Editing an antibody against ribosomal protein uS8

The antibody covered a patch of bacterial small ribosomal subunit protein uS8 made of a helix end, neighbouring strands and their loops, with glutamates in the middle and lysines around them.

Target: MNFMDSISNMIIMLKNASLAGKESISFPSSKIKNAIAECLKKEGYVGQVSKKVKKGFPVLEIELVYTDKTPKITEVERISKQSRRVYFKMKDIHSIRNGSGLLVLSTPKGILSGKEARKEQVGGEALFKLW

Starting antibody Fv: VH: QVQLQESGPGLVKPSETLSLTCTVSGYSISEGGRWNWIRQPFGKGLEWMGYISYDGDTNFNPSLKNRVTISRDTSKNQFSLKLSSVTAADTAVYYCARLRSTSDDNYWGQGTTVTVSS VL: DIQMTQSPSSLSASVGDRVTITCRASQDIDNDLNWYQQKPGKAPKLLIYYANYLASGVPSRFSGSGSGTDYTFTISSLQPEDIATYFCQQGYRFTVTFGGGTKLEIK

A model of the two together, with the target as the first chain:
């Protein structure tokens, strides 16, 4: 049985759509995906995030970001996986690529970027990073 | 419901600049989308001219890019086309449109005819 | 530049016939392809988006298929109201290209 977790699917879809120059991407909505999308929007990695209904099913639609045809998202890396969870304490959270990338965590205070987690003084499960 | 409507002069003299405006209602052009201009000479096919995206980025048809400018006024929820140095070959119906391919959020204006004649 | 070659340029068929129109892209466009119906004096109307998704309110006799460079539009049983010109359109990356169109007539 081939299984890829839903977070991995989401971030790979974001990367592939961005590299293909797509205007937006959509996929089935969930609480975790919505929280991740809002985190990415707050940090400027995606644009408007919209919940829509498509053929009776809730979908999440995300506007992609480009500057002079260069996508904001160019690479993704899943950190924590079902088979191996990865946790960072607040003190161990560092900037990605000298401040040019984004780390996303699941924390007791919700889905936060590394910068937000340090500001809120929480650690959590390191979900993925992207740049 | 999202609606697009073209406006501007229907007659333009050769060598002058064609100027059209698209007014969008029911959606903010600064929140999402790529906002396109397309033209169609009578009885002929569709030619994409360019777009301005929700974040202000522009892209143009390479065959026209030296003559085409697309701009926006987000306070009026409008985007505009300027085509310089027009000739009779620029006589066409001009459409503004949203051409999203990842959903059925696809909207066209009714089209406006521009004739280039002296 | 991505070129879209649409065929045939015109087609005549009887009510009830299966109609097929094709578009070939000059390179892989990752299913970034729409199909439109255009009636005289009107703007194009979206029928199919992202190669094979039916737009809202469009009858189920319309469908799209294909991938990569080769895409097909089908009307499973032609109706009198389907007289129109049909266009494909790619939006891959940052440009847009329309196919040359197919004029569809009823015999």
């Amino acid at each position: 049985m081939n299984f890829m977790d839903s977070i991995s699917n989401m971030i790979i879809m974001l990367k592939n759509a961005s590299l293909a120059g797509k205007e937006s991407i959509s996929f089935p909505s969930s609480k975790i995906k919505n929280a991740i999308a809002e985190c990415l929007k707050k940090e400027g990695y995606v644009g408007q995030v919209s919940k829509k209904v498509k053929k009776g099913f809730p979908v999440l639609e995300i506007e992609l970001v480009y500057t002079d045809k260069t996508p904001k998202i160019t690479e993704v890396e899943r950190i924590s996986k079902q088979s191996r969870r990865v946790y960072f304490k607040m003190k161990d959270i560092h900037s990605i690529r000298n401040g040019s990338g984004l780390l996303v965590l699941s924390t007791p205070k919700g889905i936060l970027s590394g910068k937000e987690a340090r500001k809120e003084q929480v650690g959590g499960e390191a979900l993925f990073k992207l740049w | 419901q999202v609606q697009l409507q073209e406006s501007g002069p229907g007659l333009v003299k050769p060598s002058e600049t064609l100027s059209l405006t698209c007014t969008v209602s029911g959606y903010s052009i600064s929140e999402g989308g790529r906002w396109n201009w397309i033209r169609q000479p009578f009885g002929k096919g569709l030619e994409w001219m360019g777009y301005i995206s929700y974040d202000g980025d522009t892209n143009f048809n390479p065959s026209l890019k030296n003559r085409v400018t697309i701009s926006r006024d987000t306070s009026k929820n409008q985007f505009s086309l300027k085509l310089s140095s027009v000739t009779a070959a620029d006589t066409a119906v001009y459409y503004c449109a949203r051409l999203r391919s990842t959903s059925d959020d696809n909207y066209w204006g009714q089209g406006t005819t521009v004739t280039v004649s002296s | 530049d991505i070129q879209m070659t649409q065929s045939p340029s015109s087609l005549s068929a009887s009510v009830g016939d299966r109609v097929t129109i094709t578009c070939r892209a000059s390179q892989d466009i990752d299913n970034d392809l729409n199909w439109y119906q255009q009636k005289p004096g009107k703007a194009p109307k979206l029928l199919i988006y992202y190669a094979n998704y039916l737009a809202s309110g469009v009858p189920s006799r319309f469908s799209g298929s294909g991938s990569g460079t080769d895409y097909t539009f089908t009307i499973s049983s032609l109706q009198p109201e389907d007289i129109a010109t049909y266009f494909c359109q790619q939006g891959y990356r940052f440009t847009v290209t329309f196919g040359g169109g197919t004029k569809l007539e009823i015999k």

All structures and outcomes were computed, with effects judged by comparing predicted interfaces rather than by measurement. HC and LC mark the antibody's heavy and light chains, each numbered sequentially; unprefixed residues belong to the target.

(1) HC R100Y + LC Y50K + LC F94N. HC R100, in CDR-H3, formed salt bridges with E23, E61 and E63. LC Y50 grazed K22, and LC F94, in CDR-L3, rested against G21, Y66 and K69. The predicted complex was far less stable than the starting one. It had no reliable pose, perhaps because charge pairing and aromatic packing were removed together.

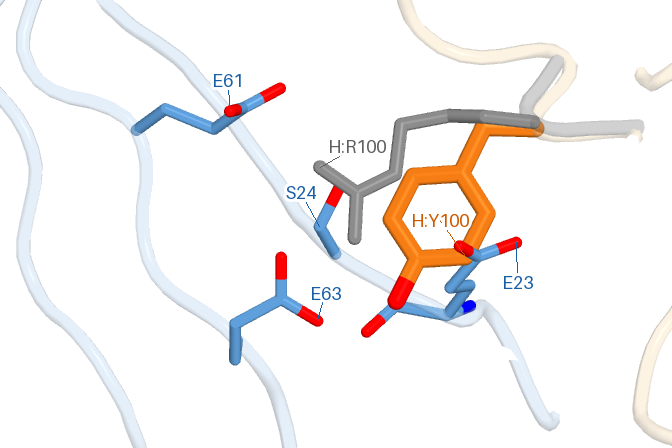
HC R100Y overlaid on the earlier pose near E23, E61 and E63, with the old side chain gray, the new one orange and target residues blue. Dashes in these pictures mark polar contacts in a single prediction; the description keeps to bonds found in a majority of the models.

(2) HC Y54W + HC T102V + LC D32N. HC Y54 lay against G47 and E63 and hydrogen-bonded to the L64 backbone, HC T102 hydrogen-bonded to S24, and LC D32 paired with K22. The mutant was predicted to lower affinity. Tryptophan kept the L64 bond and valine reached K54 through a backbone bond, but the S24 bond and the LC D32–K22 and HC R100–E23 salt bridges disappeared, a plausible cost.

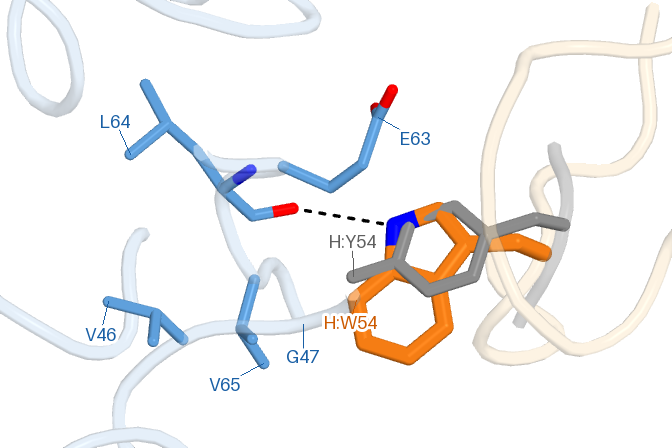
HC Y54W beside G47, E63, L64 and V65.

(3) HC T102S + LC F94L. These edits shrank the residue bonded to S24 and the one covering G21, Y66 and K69. Predicted binding came out far weaker than for the start. No dependable pose emerged. Serine retains a hydroxyl, so the lost aromatic ring was the likelier cause.

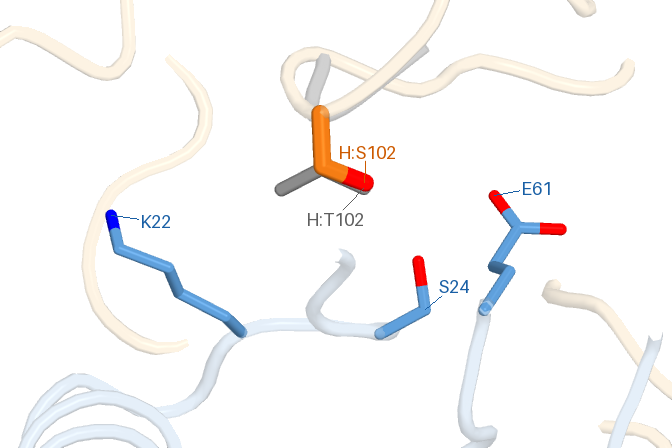
HC T102S overlaid on the earlier pose near S24 and E61.

(4) LC Y49Q + LC Y92L. Framework residue LC Y49 hydrogen-bonded to K54, while LC Y92 only brushed A20. The modelled complex was about as stable as before, and the starting design was retained. Leucine settled against K22, possibly offsetting the lost K54 bond and the loss of the HC Y54–L64 and HC R98–E63 links.

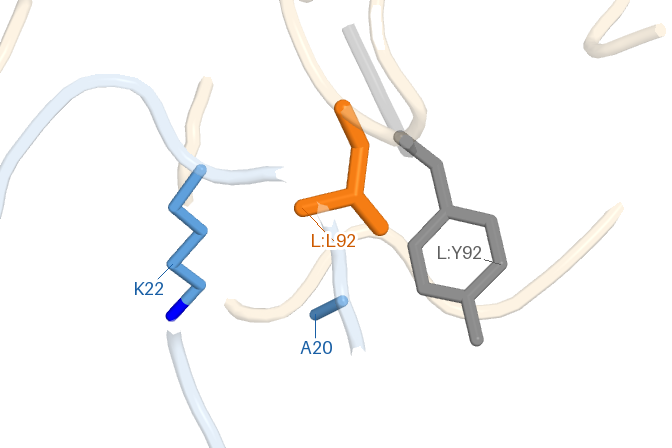
LC Y92L beside A20 and K22.

(5) HC D57S + HC R98Y + LC F94Y. HC D57 bonded to the K69 backbone but sat near the like-charged D68, HC R98 paired with E23 and E63, and LC F94 touched G21, Y66 and K69. The mutant was predicted to reduce affinity sharply. Its placement was uncertain; removing a positive charge from the glutamates, or adding a hydroxyl to the phenyl ring, may have contributed.

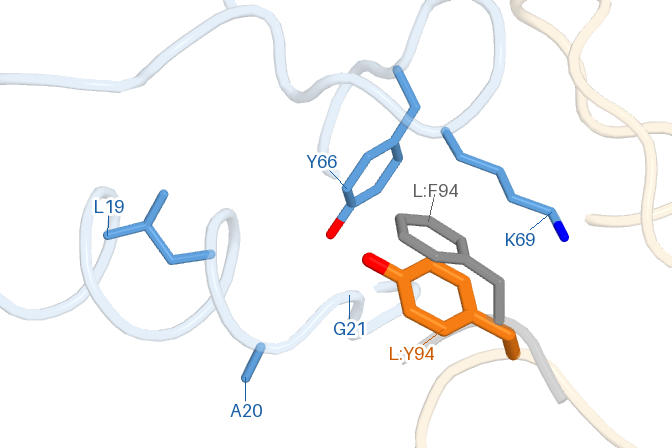
LC F94Y beside G21, Y66 and K69.

(6) HC G32A + HC G33P + LC F94L. In CDR-H1, HC G32 skimmed E63 and HC G33 made a backbone hydrogen bond to it; LC F94 lay against Y66 and its neighbours. Computed binding was far weaker than for the start. The antibody found no settled position. Proline cannot donate a backbone hydrogen bond, though the leucine was equally suspect.

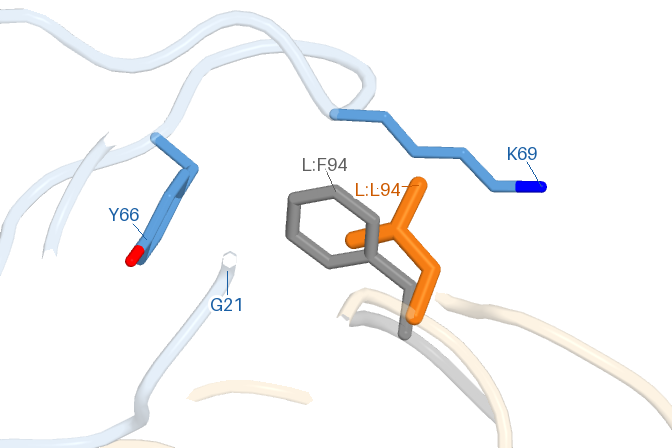
LC F94L overlaid on the earlier pose near G21, Y66 and K69.

(7) HC D57S + LC Y92W + LC T95R. HC D57 bonded to K69 beside D68, LC Y92 brushed A20, and LC T95 had no lasting contact. The predicted complex was more stable, and this became the best design so far. Tryptophan spread over A20 and K22, while serine gave up the K69 bond but removed a negative charge near D68. Either could have helped, despite the arginine sitting near positive K69.

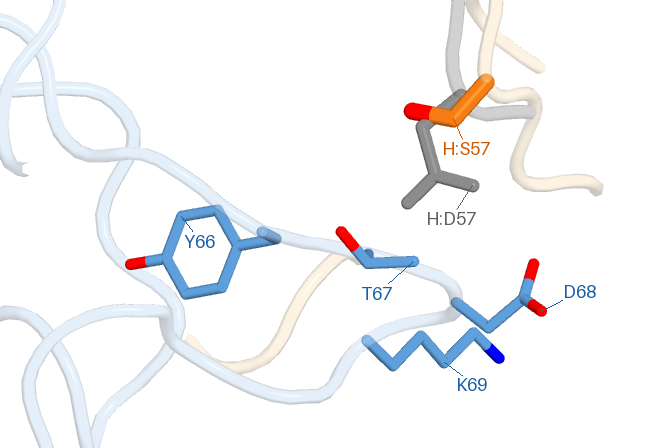
HC D57S beside D68 and K69.

(8) HC R34N + LC R93L. HC R34 hydrogen-bonded to the G21 backbone and both bonded to and lay along E23; LC R93 shared a backbone-to-backbone bond with A20. The mutant was predicted to be strongly affinity-lowering against the best design so far. Its pose was unreliable. Leucine can preserve a backbone bond, so the shortened reach at HC 34 seemed the more probable cause.

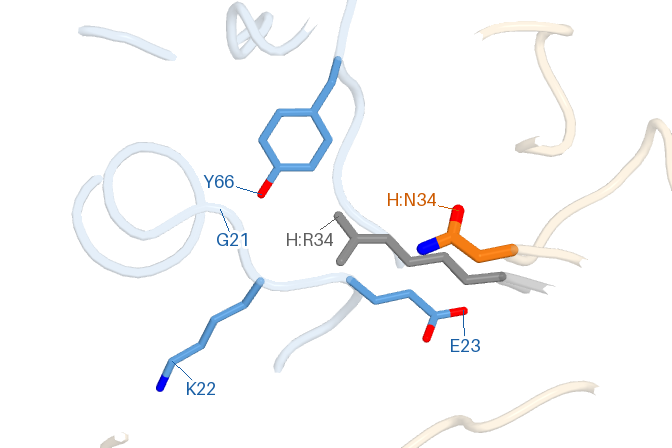
HC R34N beside G21, K22 and E23.

(9) HC Y54I + HC R98Y + HC T102I + LC R93K. HC Y54 now touched G47 and E63 to V65 only lightly, HC R98 paired with E63, HC T102 bonded to S24, E61 and K54, and LC R93 bonded to A20. Predicted binding came out far weaker. HC I54 and HC Y98 made no lasting contact, and LC K93 still held A20. HC I102 fitted against the strands but lacked a hydroxyl for S24 and E61. HC R34 and HC N59 also lost hydrogen bonds, suggesting widespread loosening.

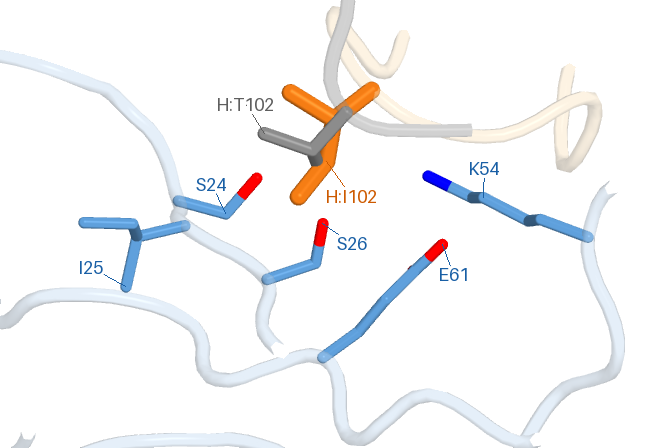
HC T102I beside S24, I25, S26 and E61.

(10) HC G32P + HC Y54K + LC F94P + LC R95K. The HC residues lightly touched the E63 region, LC F94 covered G21, Y66 and K69, and LC R95 sat near K69. The modelled complex was far less stable. It could not be placed with confidence; the prolines may have distorted their loops, besides removing the phenyl ring.

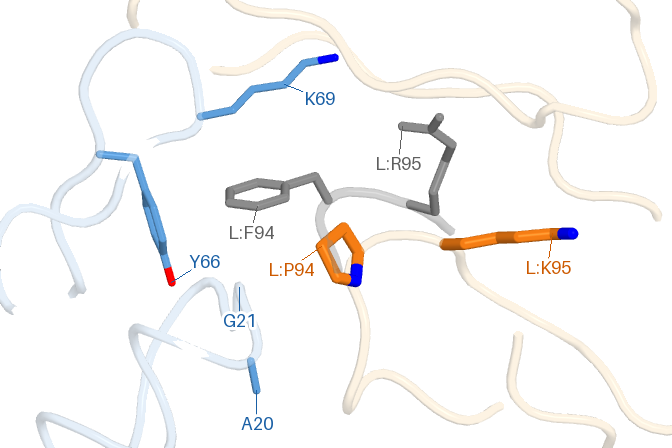
LC F94P + LC R95K near G21, Y66 and K69.

(11) HC S103Y + HC D105Q + LC R93W + LC F94Q. HC S103 bonded to E61, HC D105 paired with K52, LC R93 held A20, and LC F94 rested on the Y66 patch. A large drop in affinity was predicted. Without a trustworthy pose, the lost charge, added bulk and polar replacement of phenylalanine all remained possible causes.

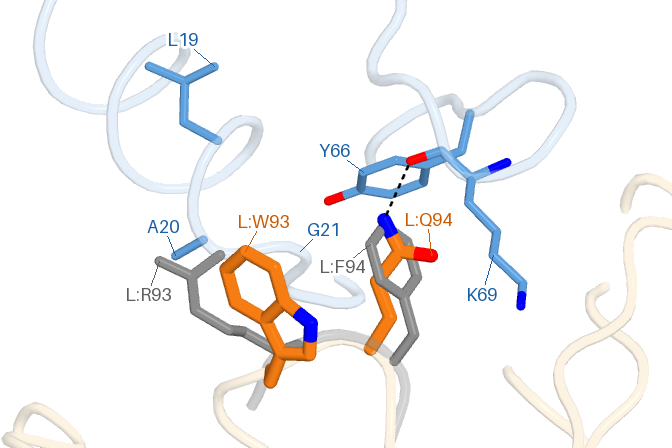
LC R93W + LC F94Q near A20, G21, Y66 and K69.

(12) HC E31K + LC A51N + LC N52S + LC G91S. HC E31 grazed Q48 and E63, and the LC residues had no consistent contacts. Predicted binding came out stronger, making this the best design so far. The lysine touched the same residues lightly, LC S52 brushed K55, LC S91 brushed G21, and LC N51 stayed clear. These contacts explained little, although a positive charge might suit E63 better.

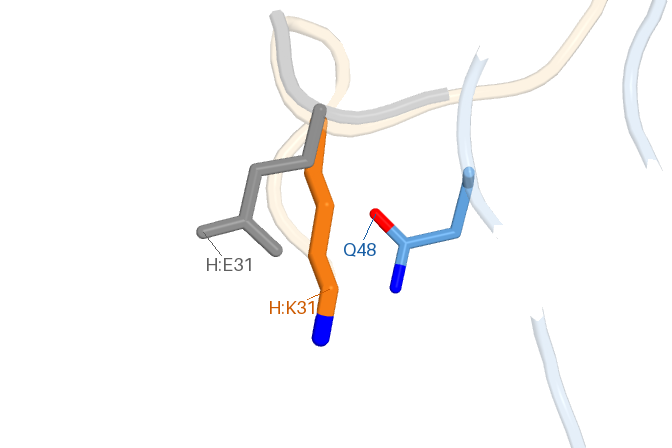
HC E31K beside Q48.

(13) HC R34N + HC R100Y + LC D32Y. HC R34 held G21 and E23, HC R100 bridged the central glutamates, and LC D32 paired with K22. The computed complex was far less stable than with the best design so far. No clear pose remained, probably because every edit removed a charge that complemented the target.

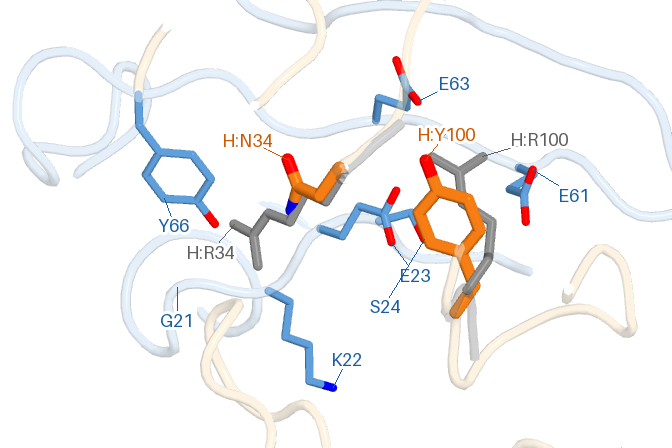
HC R34N + HC R100Y overlaid on the earlier pose near G21, E23, E61 and E63.

(14) HC R34L + LC F94H. Both original residues touched G21, the arginine also reaching E23 and the phenylalanine Y66 and K69. The mutant was predicted to lower affinity greatly. Its position was again uncertain. Leucine's side chain cannot hydrogen-bond and histidine is smaller and more polar than phenylalanine, so either could have been responsible.

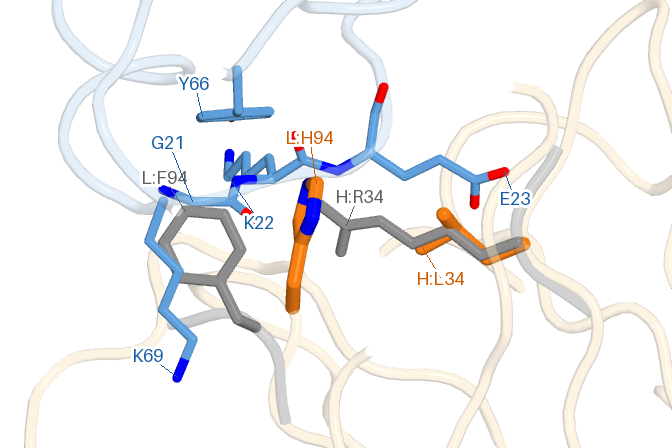
HC R34L + LC F94H overlaid on the earlier pose near G21, E23, Y66 and K69.

(15) HC S103N + HC D105E + LC R93K + LC F94Y. The original residues engaged E61, K52, A20 and the Y66 patch, respectively. Modelled binding came out far weaker. Yet each replacement kept those partners, and tyrosine added a bond to the K69 backbone. HC R100 no longer lay against E23, but the contacts did not account for so large a fall.

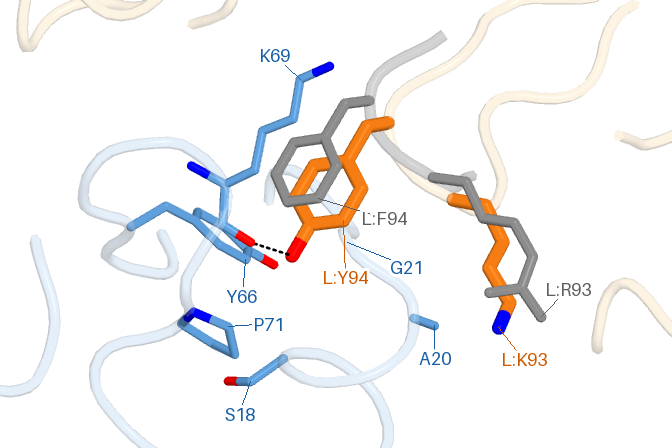
LC R93K + LC F94Y near A20, G21, Y66 and K69.

(16) HC N59E + LC R93W. HC N59 hydrogen-bonded to K69, and LC R93 to the A20 backbone. The predicted complex was about equally stable, and neither edit was kept. Glutamate formed a salt bridge with K69, while tryptophan preserved the backbone bond and leaned on L19 and A20. The new contacts brought no net gain, perhaps because burying a charge costs hydration.

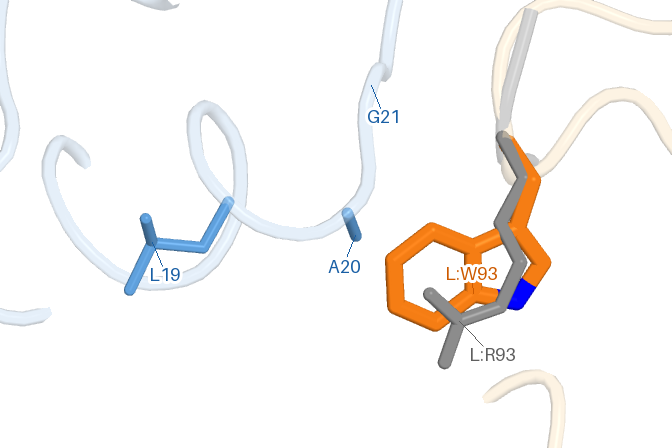
LC R93W beside L19, A20 and G21.

(17) HC G32D + HC T102S. HC G32 skimmed E63, while HC T102 bonded to S24, E61 and K54 and lay against I25. The mutant was predicted to enhance affinity and became the best design so far. Serine kept the S24 and E61 bonds and moved its backbone bond from K54 to S26. Aspartate nestled against Q48 and E63 despite the like charge, and HC R98 lost its E63 salt bridge. Closer fit may have outweighed those costs. The result also pointed to LC F94L as the problem in mutant 3.

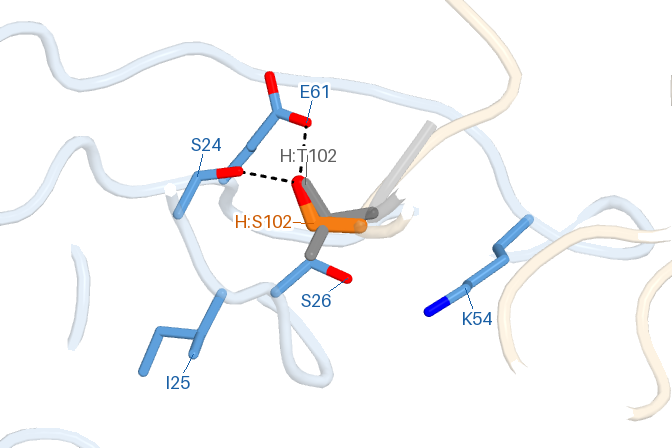
HC T102S beside S24, I25, S26, K54 and E61.

Mutant 17 was the best overall, with a confidently modelled interface and far stronger predicted binding than the start. It carried HC E31K + G32D + D57S + T102S and LC A51N + N52S + G91S + Y92W + T95R.

Final design: VH: QVQLQESGPGLVKPSETLSLTCTVSGYSISKDGRWNWIRQPFGKGLEWMGYISYDGSTNFNPSLKNRVTISRDTSKNQFSLKLSSVTAADTAVYYCARLRSSSDDNYWGQGTTVTVSS VL: DIQMTQSPSSLSASVGDRVTITCRASQDIDNDLNWYQQKPGKAPKLLIYYNSYLASGVPSRFSGSGSGTDYTFTISSLQPEDIATYFCQQSWRFRVTFGGGTKLEIK

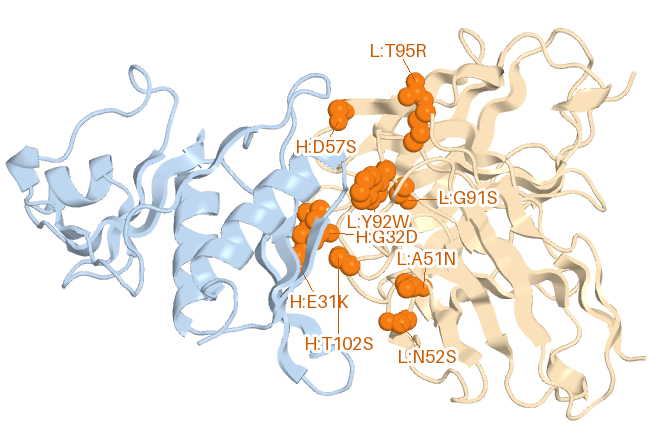
The final complex, with the target pale blue, the antibody pale orange and side chains that differ from the start as orange spheres.

Because edits always came in groups, preferences at single positions remained inferences. The predictions favored arginine at HC 100 for E23, E61 and E63, arginine at HC 34 for G21 and E23, and phenylalanine at LC 94 for G21, Y66 and K69. Every mutant replacing one of these fared far worse, even with tyrosine at LC 94.

Around that core, they favored small hydroxyl side chains at HC 102 and HC 103 for S24 and E61, aspartates at LC 32 and HC 105 for K22 and K52, and tryptophan at LC 92 over A20 and K22. LC 93 bonded through its backbone and tolerated tryptophan. The predictions argued against prolines in the contacting loops, branched hydrophobic residues at HC 102, and replacing HC Y54 or HC R98.